The target is a (2Fe-2S) ferredoxin domain-containing protein from Sphingomonadaceae, with the sequence: MAPQLKRVPSAWTGAVLVCGKCSKKLDGGFGKKGRAPLARMLRKIMGLKKGRKATLGVVETRCLGLCPRDAVAMIDGRAPGTWLVVPRGADVVELAARLEQERSGGAGPVDAS

The starting design is a minibinder of 89 residues: SEEEDEDDDGGGFFANPDDLNEMIDAIAKMIRRIAKQIDPELLKDVKRFTAYVVRKFRKNGYPLFARNARKVAKKNPGRFIKRMAKVLQ

This is the structural model for those sequences.
């Protein structure tokens, strides 16, 4: 009998990977006072629960191999072919809004350009 | 259906007034962005205002802002409407 993988359900609709090395180098860099790490600010602004009950998983990773200056590398797992470079002090409310937007719906990803 | 388990903290932004205000300010910023005008009469009625905000967020692809607006308005309706009125007017 072949071994089977245990399956654990989650409410995650996607995963967002935030470079932990970039975040450590910035030592904060986000929020009103500039002291919050990006992943923490994203979870707060998006009101995300802990663990698998969150609607979106925000995970800090080891180094992603892209080491931007004064910024944090981030991957939206729903569109992993284009990574994001989030500069220190970026508006996390705007970033959260972009992460909430669904790419499904056909018309949304069509740029005017 | 939702299953209650022991590690569900229900989102902690209600326990700290600064976190609650930051959530309200984020909601205000986003609703201003997606709504050109907000009928001032809605700001007089927290239930009608909340329903409007939730509908606008859902329609514009912001399900988490919609859920969070509903949670804030349910738990702290007075603070929600008072701060929204201050920020939006």

The site spans two helical stretches of the target and the loops beside them. One stretch presents the basic Arg40 and Lys44 alongside the nonpolar Met41, Ile45 and Met46, and runs into a lysine-rich loop beginning at Gly47. The other presents Val93, Ala96 and Ala97 among the polar Glu94, Glu100 and Gln101. The binder meets this surface mainly through its first and fourth helices. All structures and outcomes described here come from computational prediction of the interface, and none has been measured. Each step alters the parent sequence, meaning the best design obtained up to that point.

The first change, A26V, falls in the binder's first helix, where Ala26 rests against the target's Ile45 and Val93. Relative to the parent sequence, predicted binding is weaker. Valine touches the same residues, and the binder's Gly61 gains a backbone hydrogen bond to the target's Ser104. The contacts do not explain the loss, although a β-branched side chain may be too bulky here and is less suited to a helix. Alanine is kept.

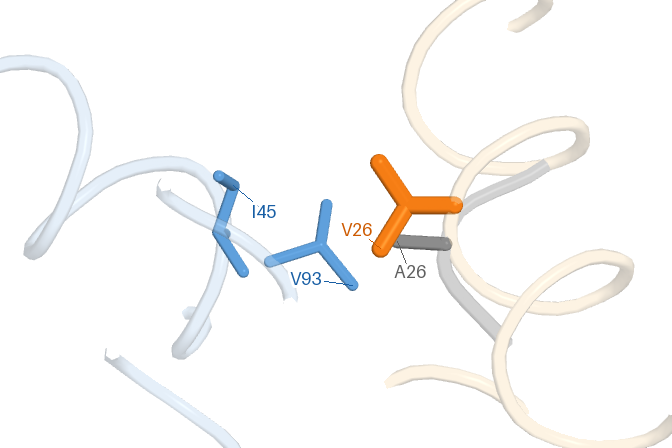
A26V beside the target's Ile45 and Val93, with the old side chain in gray, the new one in orange and target residues in blue. Dashes in these pictures mark polar contacts in a single prediction; a bond that most other predictions lack is treated as absent in the text.

One turn earlier, E22I replaces a glutamate that lies against the target's Met41 and forms a salt bridge with its Lys44. The change leaves the binder's modelled hold on the target tighter. Isoleucine trades these contacts for packing against Lys44, while the binder's Lys71 comes close to the like-charged Lys49 of the target. A nonpolar side chain plausibly suits the hydrocarbon stem of Lys44 and costs less to shield from water than a carboxylate. E22I enters the parent sequence.

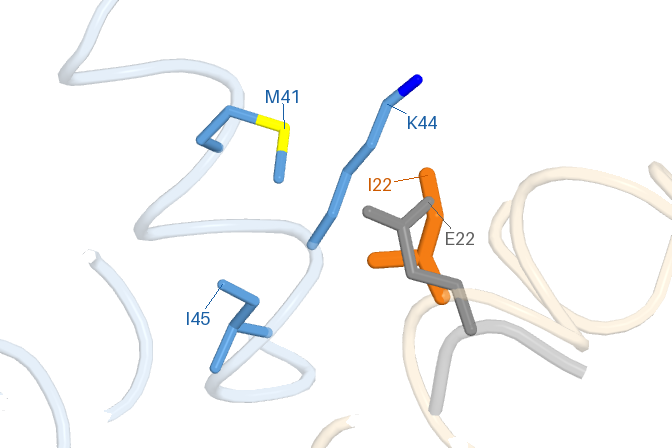
E22I with Met41, Lys44 and Ile45 of the target.

In the fourth helix, F65Q removes a ring that sits against the target's Ile45, Ala97 and Glu100, from a residue whose backbone also hydrogen-bonds to Glu100. The predicted affinity trails that of the parent sequence by a wide margin. Only the backbone bond survives, and the binder shifts on the target. The ring probably anchors the complex between the two target helices, on a nonpolar surface that an amide covers poorly. Phe65 stays.

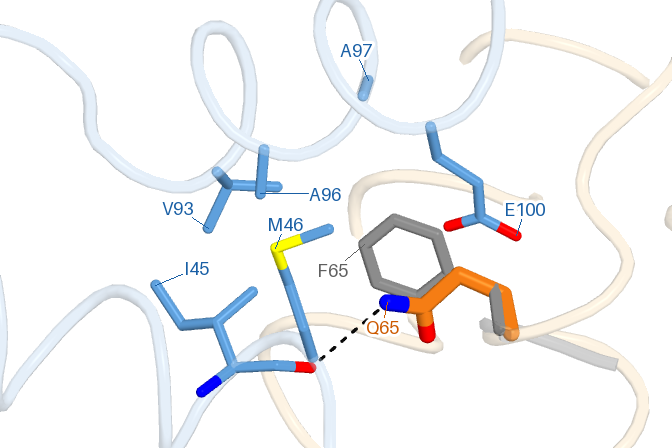
F65Q among the target's Ile45, Met46, Val93, Ala96, Ala97 and Glu100.

The next step, R33K, concerns an arginine of the first helix that forms a salt bridge with the target's Glu94. It is expected to leave the stability of the complex about unchanged. Lysine preserves the bridge and also lies against Glu94, while the binder's Lys71 moves away from the target's Lys49. Either positive side chain seems able to serve this acidic partner, and the parent sequence keeps its arginine.

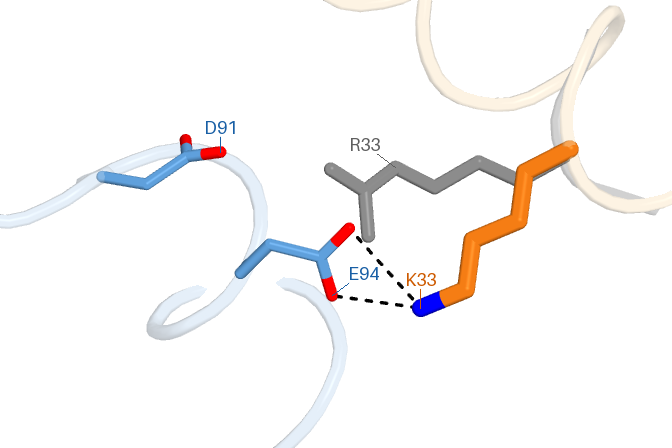
R33K near the target's Asp91 and Glu94.

N68K lengthens a residue of the fourth helix that hydrogen-bonds to the backbone of the target's Met46. Against the parent sequence, computed binding is much weaker. Lysine instead bonds to the backbone of Gly47 and rests on that residue, and the binder's Leu64 loses its packing against Met46. A short, neutral amide probably fits the end of this target helix better than a long cation placed near a basic loop. The change is discarded.

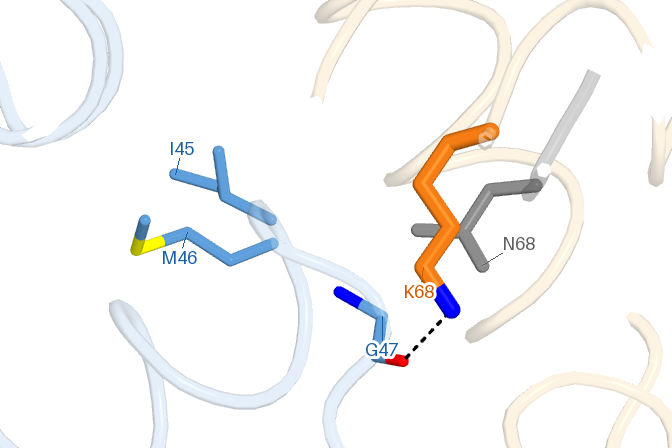
N68K alongside Ile45, Met46 and Gly47 of the target.

Y62F takes the hydroxyl from a loop tyrosine that covers the target's Ala97, Glu100 and Gln101 and hydrogen-bonds to Gln101. The binder's predicted grip remains essentially as it was. Phenylalanine keeps all the packing without the hydrogen bond. Elsewhere, the binder's Arg67 gains a bond to the backbone of the target's Gly47, and its Lys71 draws away from the target's Lys49. The hydroxyl thus appears dispensable, but its removal brings no advantage and Tyr62 is retained.

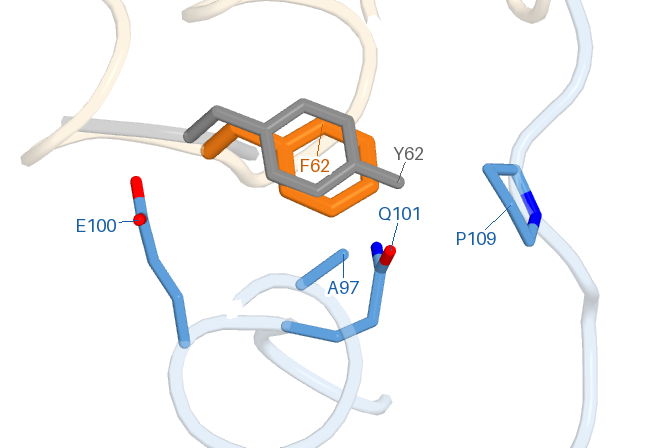
Y62F with the target's Ala97, Glu100, Gln101 and Pro109.

Back in the first helix, M23F alters a methionine in contact with the target's Ile45. The computed affinity falls far short of that of the parent sequence. Phenylalanine still touches Ile45 and reaches Gly47 as well, so the penalty is not one of lost contact. More likely, a large, rigid ring crowds the place where the target helix turns into its loop. The change is not adopted.

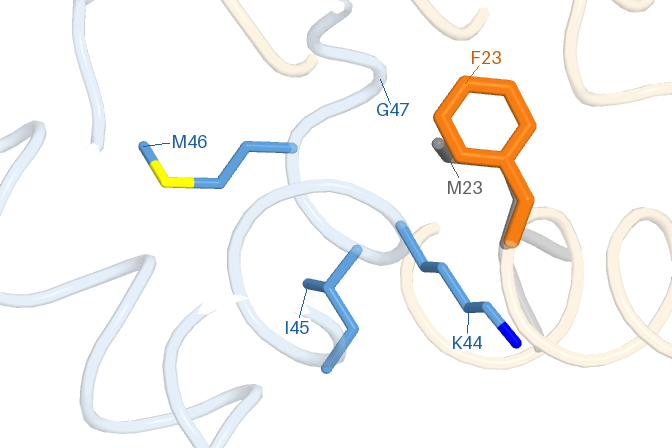
M23F next to Lys44, Ile45, Met46 and Gly47 of the target.

A26W returns to the binder alanine that faces the target's Ile45 and Val93. This change is predicted to weaken the complex greatly. Tryptophan extends to Met41 and Lys44, but the binder is displaced. Its Asp19 and Ile22 no longer pack against Lys44 and its Asp25 loses a salt bridge to the target's Lys32, although its Asn68 gains a bond to the backbone of Ile45. Taken with the valine result, this suggests that position 26 has little room to spare, and alanine remains.

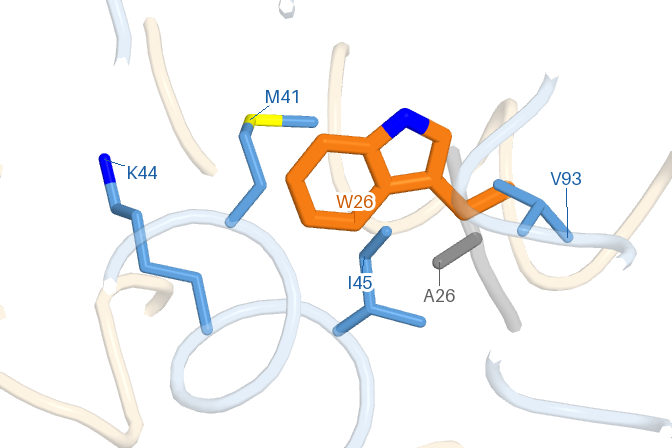
A26W amid the target's Met41, Lys44, Ile45 and Val93.

At the start of the fourth helix, P63K replaces a proline that only grazes the target's Glu100. Binding is modelled as weaker than for the parent sequence. The lysine forms a backbone hydrogen bond to Glu100 but no salt bridge, and the binder's Phe65 loses its own backbone bond to that residue. Proline may hold the first turn of the helix in a shape that presents the backbone well to the glutamate. It is kept.

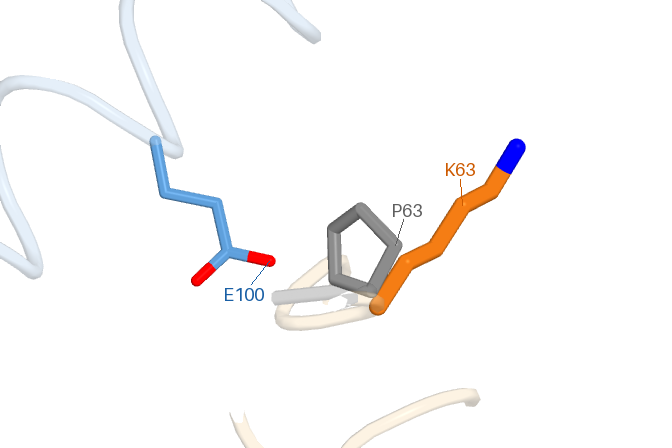
P63K and the target's Glu100.

N60H lies in the third helix, where the binder's Asn60 makes a backbone hydrogen bond to the target's Gln101. It leaves the modelled hold on the target much as before. Histidine makes the same bond, as is reasonable for a contact that does not depend on the side chain. The parent sequence is unaltered.

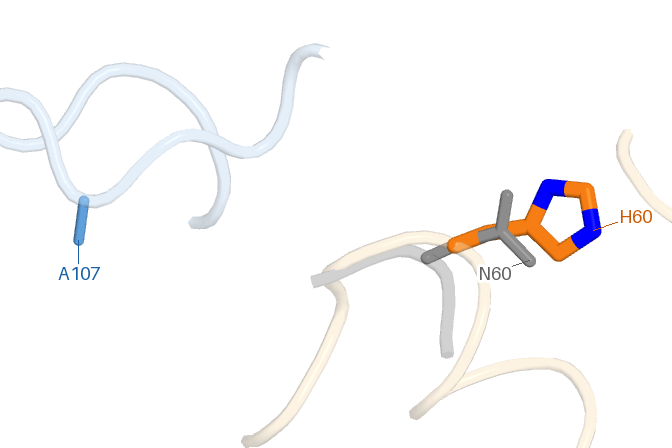
N60H with the target's Ala107.

M23A shortens the binder methionine that touches the target's Ile45. The predicted affinity exceeds that of the parent sequence. Alanine itself merely brushes Lys44, but the binder's loop residue Phe13 gains packing against the target's Lys44 and Leu48, and a backbone hydrogen bond to Lys44. Some contacts lapse, namely those of the binder's Ile22, Asp25 and Phe65 with the target's Lys44, Lys32 and the side of Glu100, respectively. A small residue at position 23 apparently lets the loop settle onto the target, which would also account for the poor showing of phenylalanine there. M23A is carried forward alongside E22I.

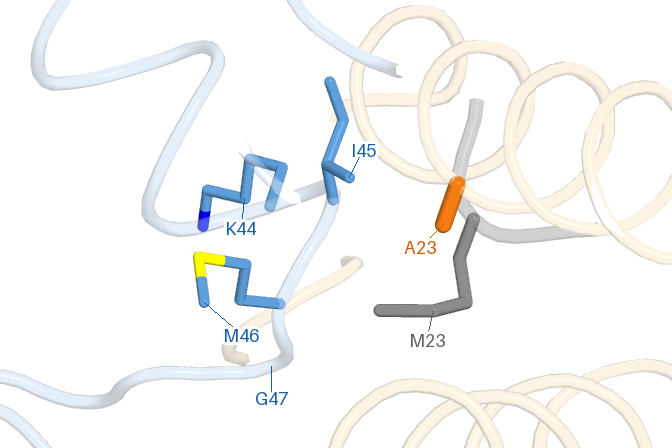
M23A beside Lys44, Ile45, Met46 and Gly47 of the target.

F13E acts on that loop phenylalanine, which now lies against the target's Lys44, Gly47, Leu48 and Lys49 and makes a backbone bond to Lys44. The change is expected to weaken the complex. Glutamate keeps the backbone bond but packs only against Lys49, and it forms no salt bridge despite its basic surroundings. The contacts that lapsed with M23A return, while the binder's Ile22 and Pro63 come off the target's Ile45 and Glu100. A broad nonpolar face seems to be worth more here than a complementary charge, and Phe13 stays.

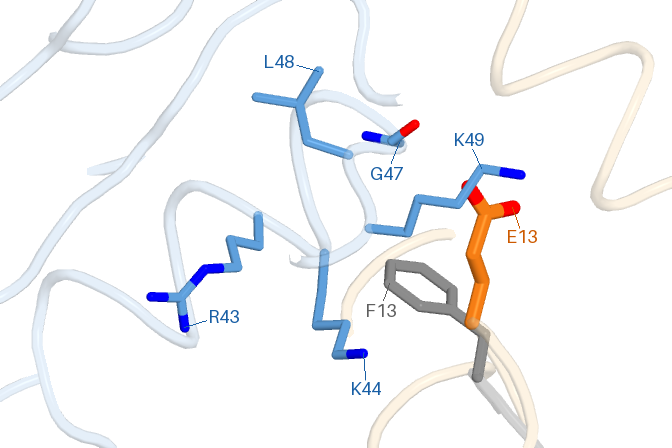
F13E with the target's Arg43, Lys44, Gly47, Leu48 and Lys49.

N60Q revisits the binder asparagine whose backbone bond reaches the target's Gln101. In the prediction, the variant and the parent sequence bind about equally well. The bond persists, and the binder's Ile22 loses contact with the target's Ile45 at no evident cost. As with histidine, the side chain appears to matter little, and the change is set aside.

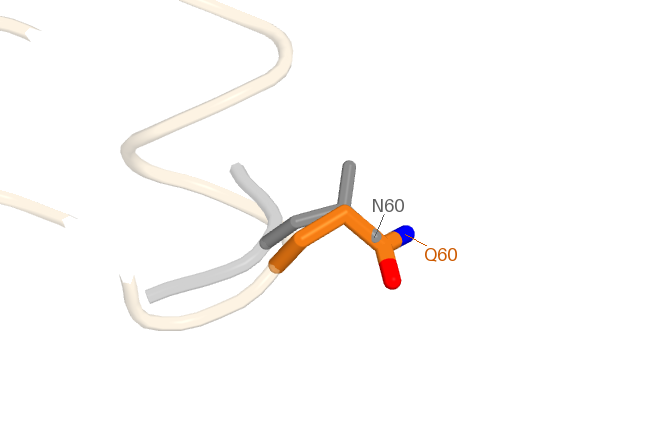
N60Q, with no target residue near enough to be drawn.

F65R replaces the binder ring that now rests on the target's Ile45, Ala96 and Ala97, with its backbone still bonded to Glu100. The computed hold on the target becomes far looser. Arginine keeps the backbone bond, packs against Ile45 and Glu100, and adds a salt bridge to Glu100 and a hydrogen bond to the backbone of Val93. It leaves both alanines, however, and the binder's Ile22 and Ala26 part from Ile45 and Val93. The new polar contacts probably cannot repay the loss of nonpolar packing and the burial of a charge. The change is rejected.

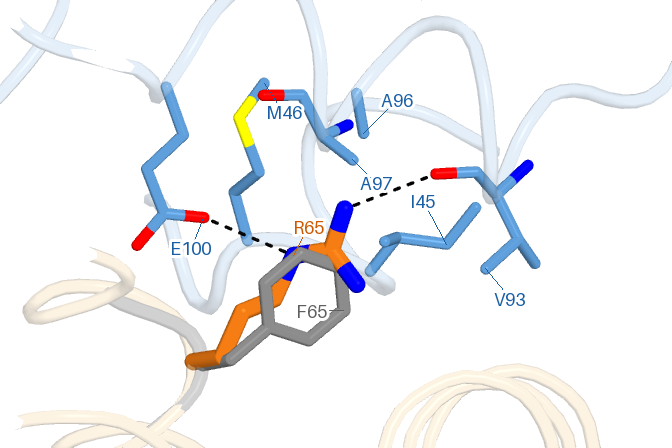
F65R among Ile45, Met46, Val93, Ala96, Ala97 and Glu100 of the target.

F65D puts an acid in place of the same phenylalanine, which covers the target's Ile45, Ala96 and Ala97. The predicted affinity lies far below that of the parent sequence. No reliable arrangement of the complex emerges, so the new contacts cannot be described. Aspartate would presumably leave the nonpolar patch bare and repel the target's Glu100, in keeping with the losses seen for glutamine and arginine. Phenylalanine is again retained.

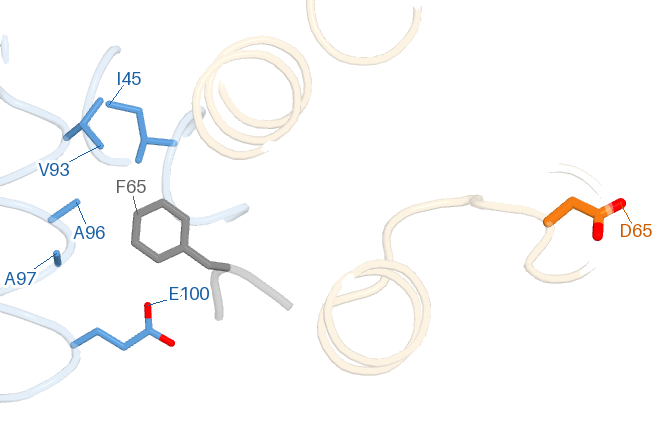
F65D laid onto the pose of the parent sequence, with the target's Ile45, Val93, Ala96, Ala97 and Glu100.

In the first helix, D19Q neutralizes an aspartate that forms salt bridges with the target's Arg40 and Lys44 and also packs against Lys44. It is predicted to destabilize the complex severely. Glutamine retains only the packing. The binder's Phe13 loses its bond to Lys44 and its contact with Gly47, and its Ile22 leaves Ile45. New contacts from the binder's Gly61 and Phe65 to the target's Ser104 and Glu100 do not compensate. The negative charge probably secures this end of the interface and may position Lys44 for the loop, so Asp19 is kept.

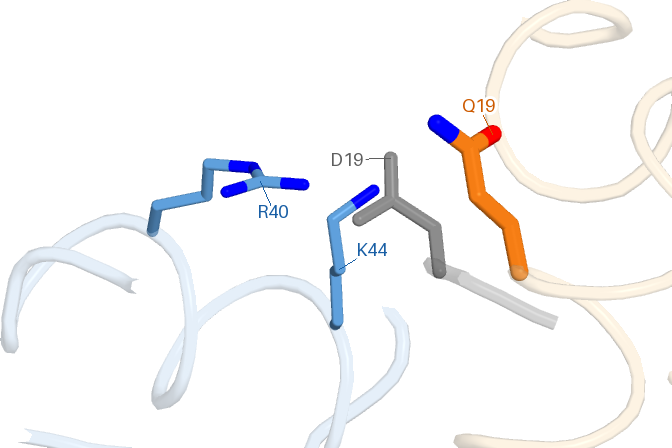
D19Q facing the target's Arg40 and Lys44.

R58L alters an arginine of the binder's third helix that has no persistent contact with the target. Predicted binding is comparable to that of the parent sequence. Leucine makes no lasting contact either, and the only loss is the packing of the binder's Ile22 on the target's Ile45. The position seems to lie outside the working interface, and the change is not taken up.

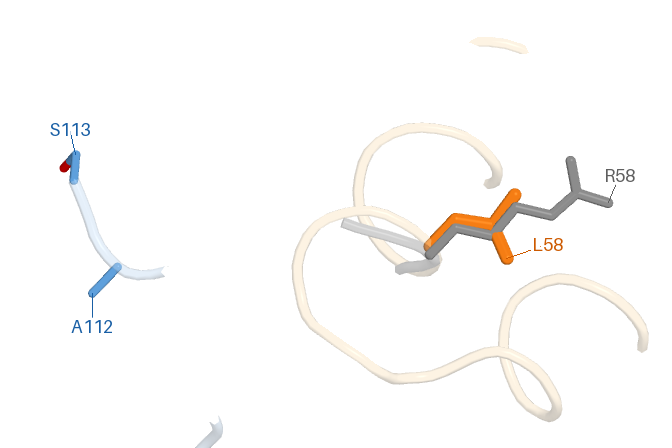
R58L with the target's Ala112 and Ser113.

R58K replaces the same unengaged arginine while conserving its charge. The modelled hold on the target is again about as it was. Lysine finds no steady partner, and the binder's Ile22 once more slips off the target's Ile45, which suggests that this contact is marginal. Charge at position 58 appears to make little difference, and arginine remains.

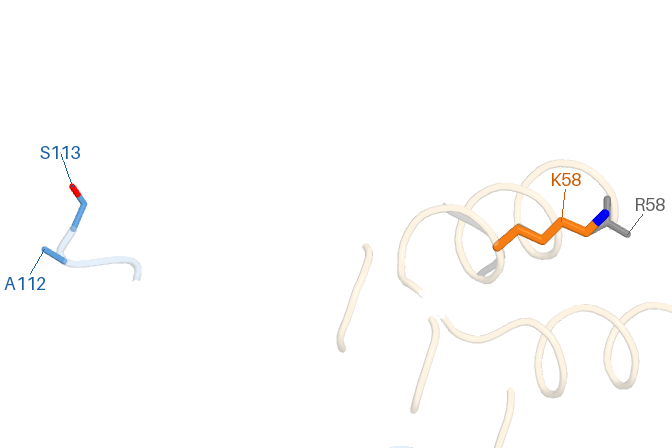
R58K with the target's Ala112 and Ser113.

The best design overall carries E22I and M23A. It has a confidently modelled interface and is predicted to bind far more strongly than the starting design. Its sequence is: SEEEDEDDDGGGFFANPDDLNIAIDAIAKMIRRIAKQIDPELLKDVKRFTAYVVRKFRKNGYPLFARNARKVAKKNPGRFIKRMAKVLQ

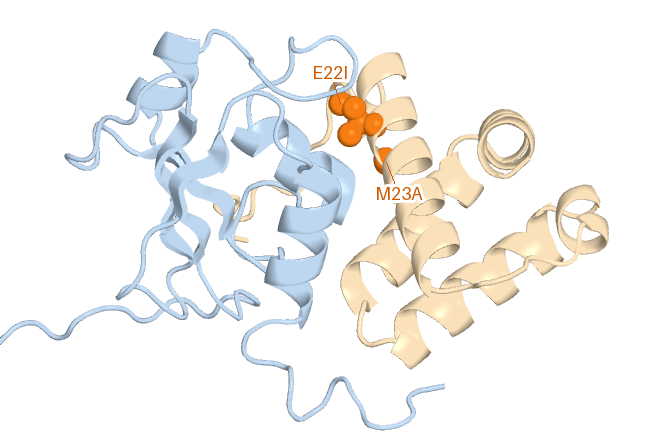
The whole final complex, with the target in pale blue, the binder in pale orange and the side chains that differ from the start as orange spheres.

For this target, the predictions favor a closely fitted nonpolar center with matched charges at its edge. The binder needs a large hydrophobic side chain at position 65, where phenylalanine covers the target's Ile45, Ala96 and Ala97, and an acid at position 19, facing the target's Arg40 and Lys44. Isoleucine is preferred to glutamate at position 22, where it finally rests on the target's Met41 and Ile45. Small residues are favored at positions 23 and 26, and a ring at position 13 to lie along the target from Lys44 to Lys49. In the fourth helix, Pro63 and the short amide of Asn68 are both preferred to lysine. There is more latitude at positions 58 and 60, while either arginine or lysine serves at 33 and either tyrosine or phenylalanine at 62. The changes to avoid are polar or charged residues at position 65, loss of the charge at 19, and added bulk at 23 or 26, even where a larger side chain touches more of the target.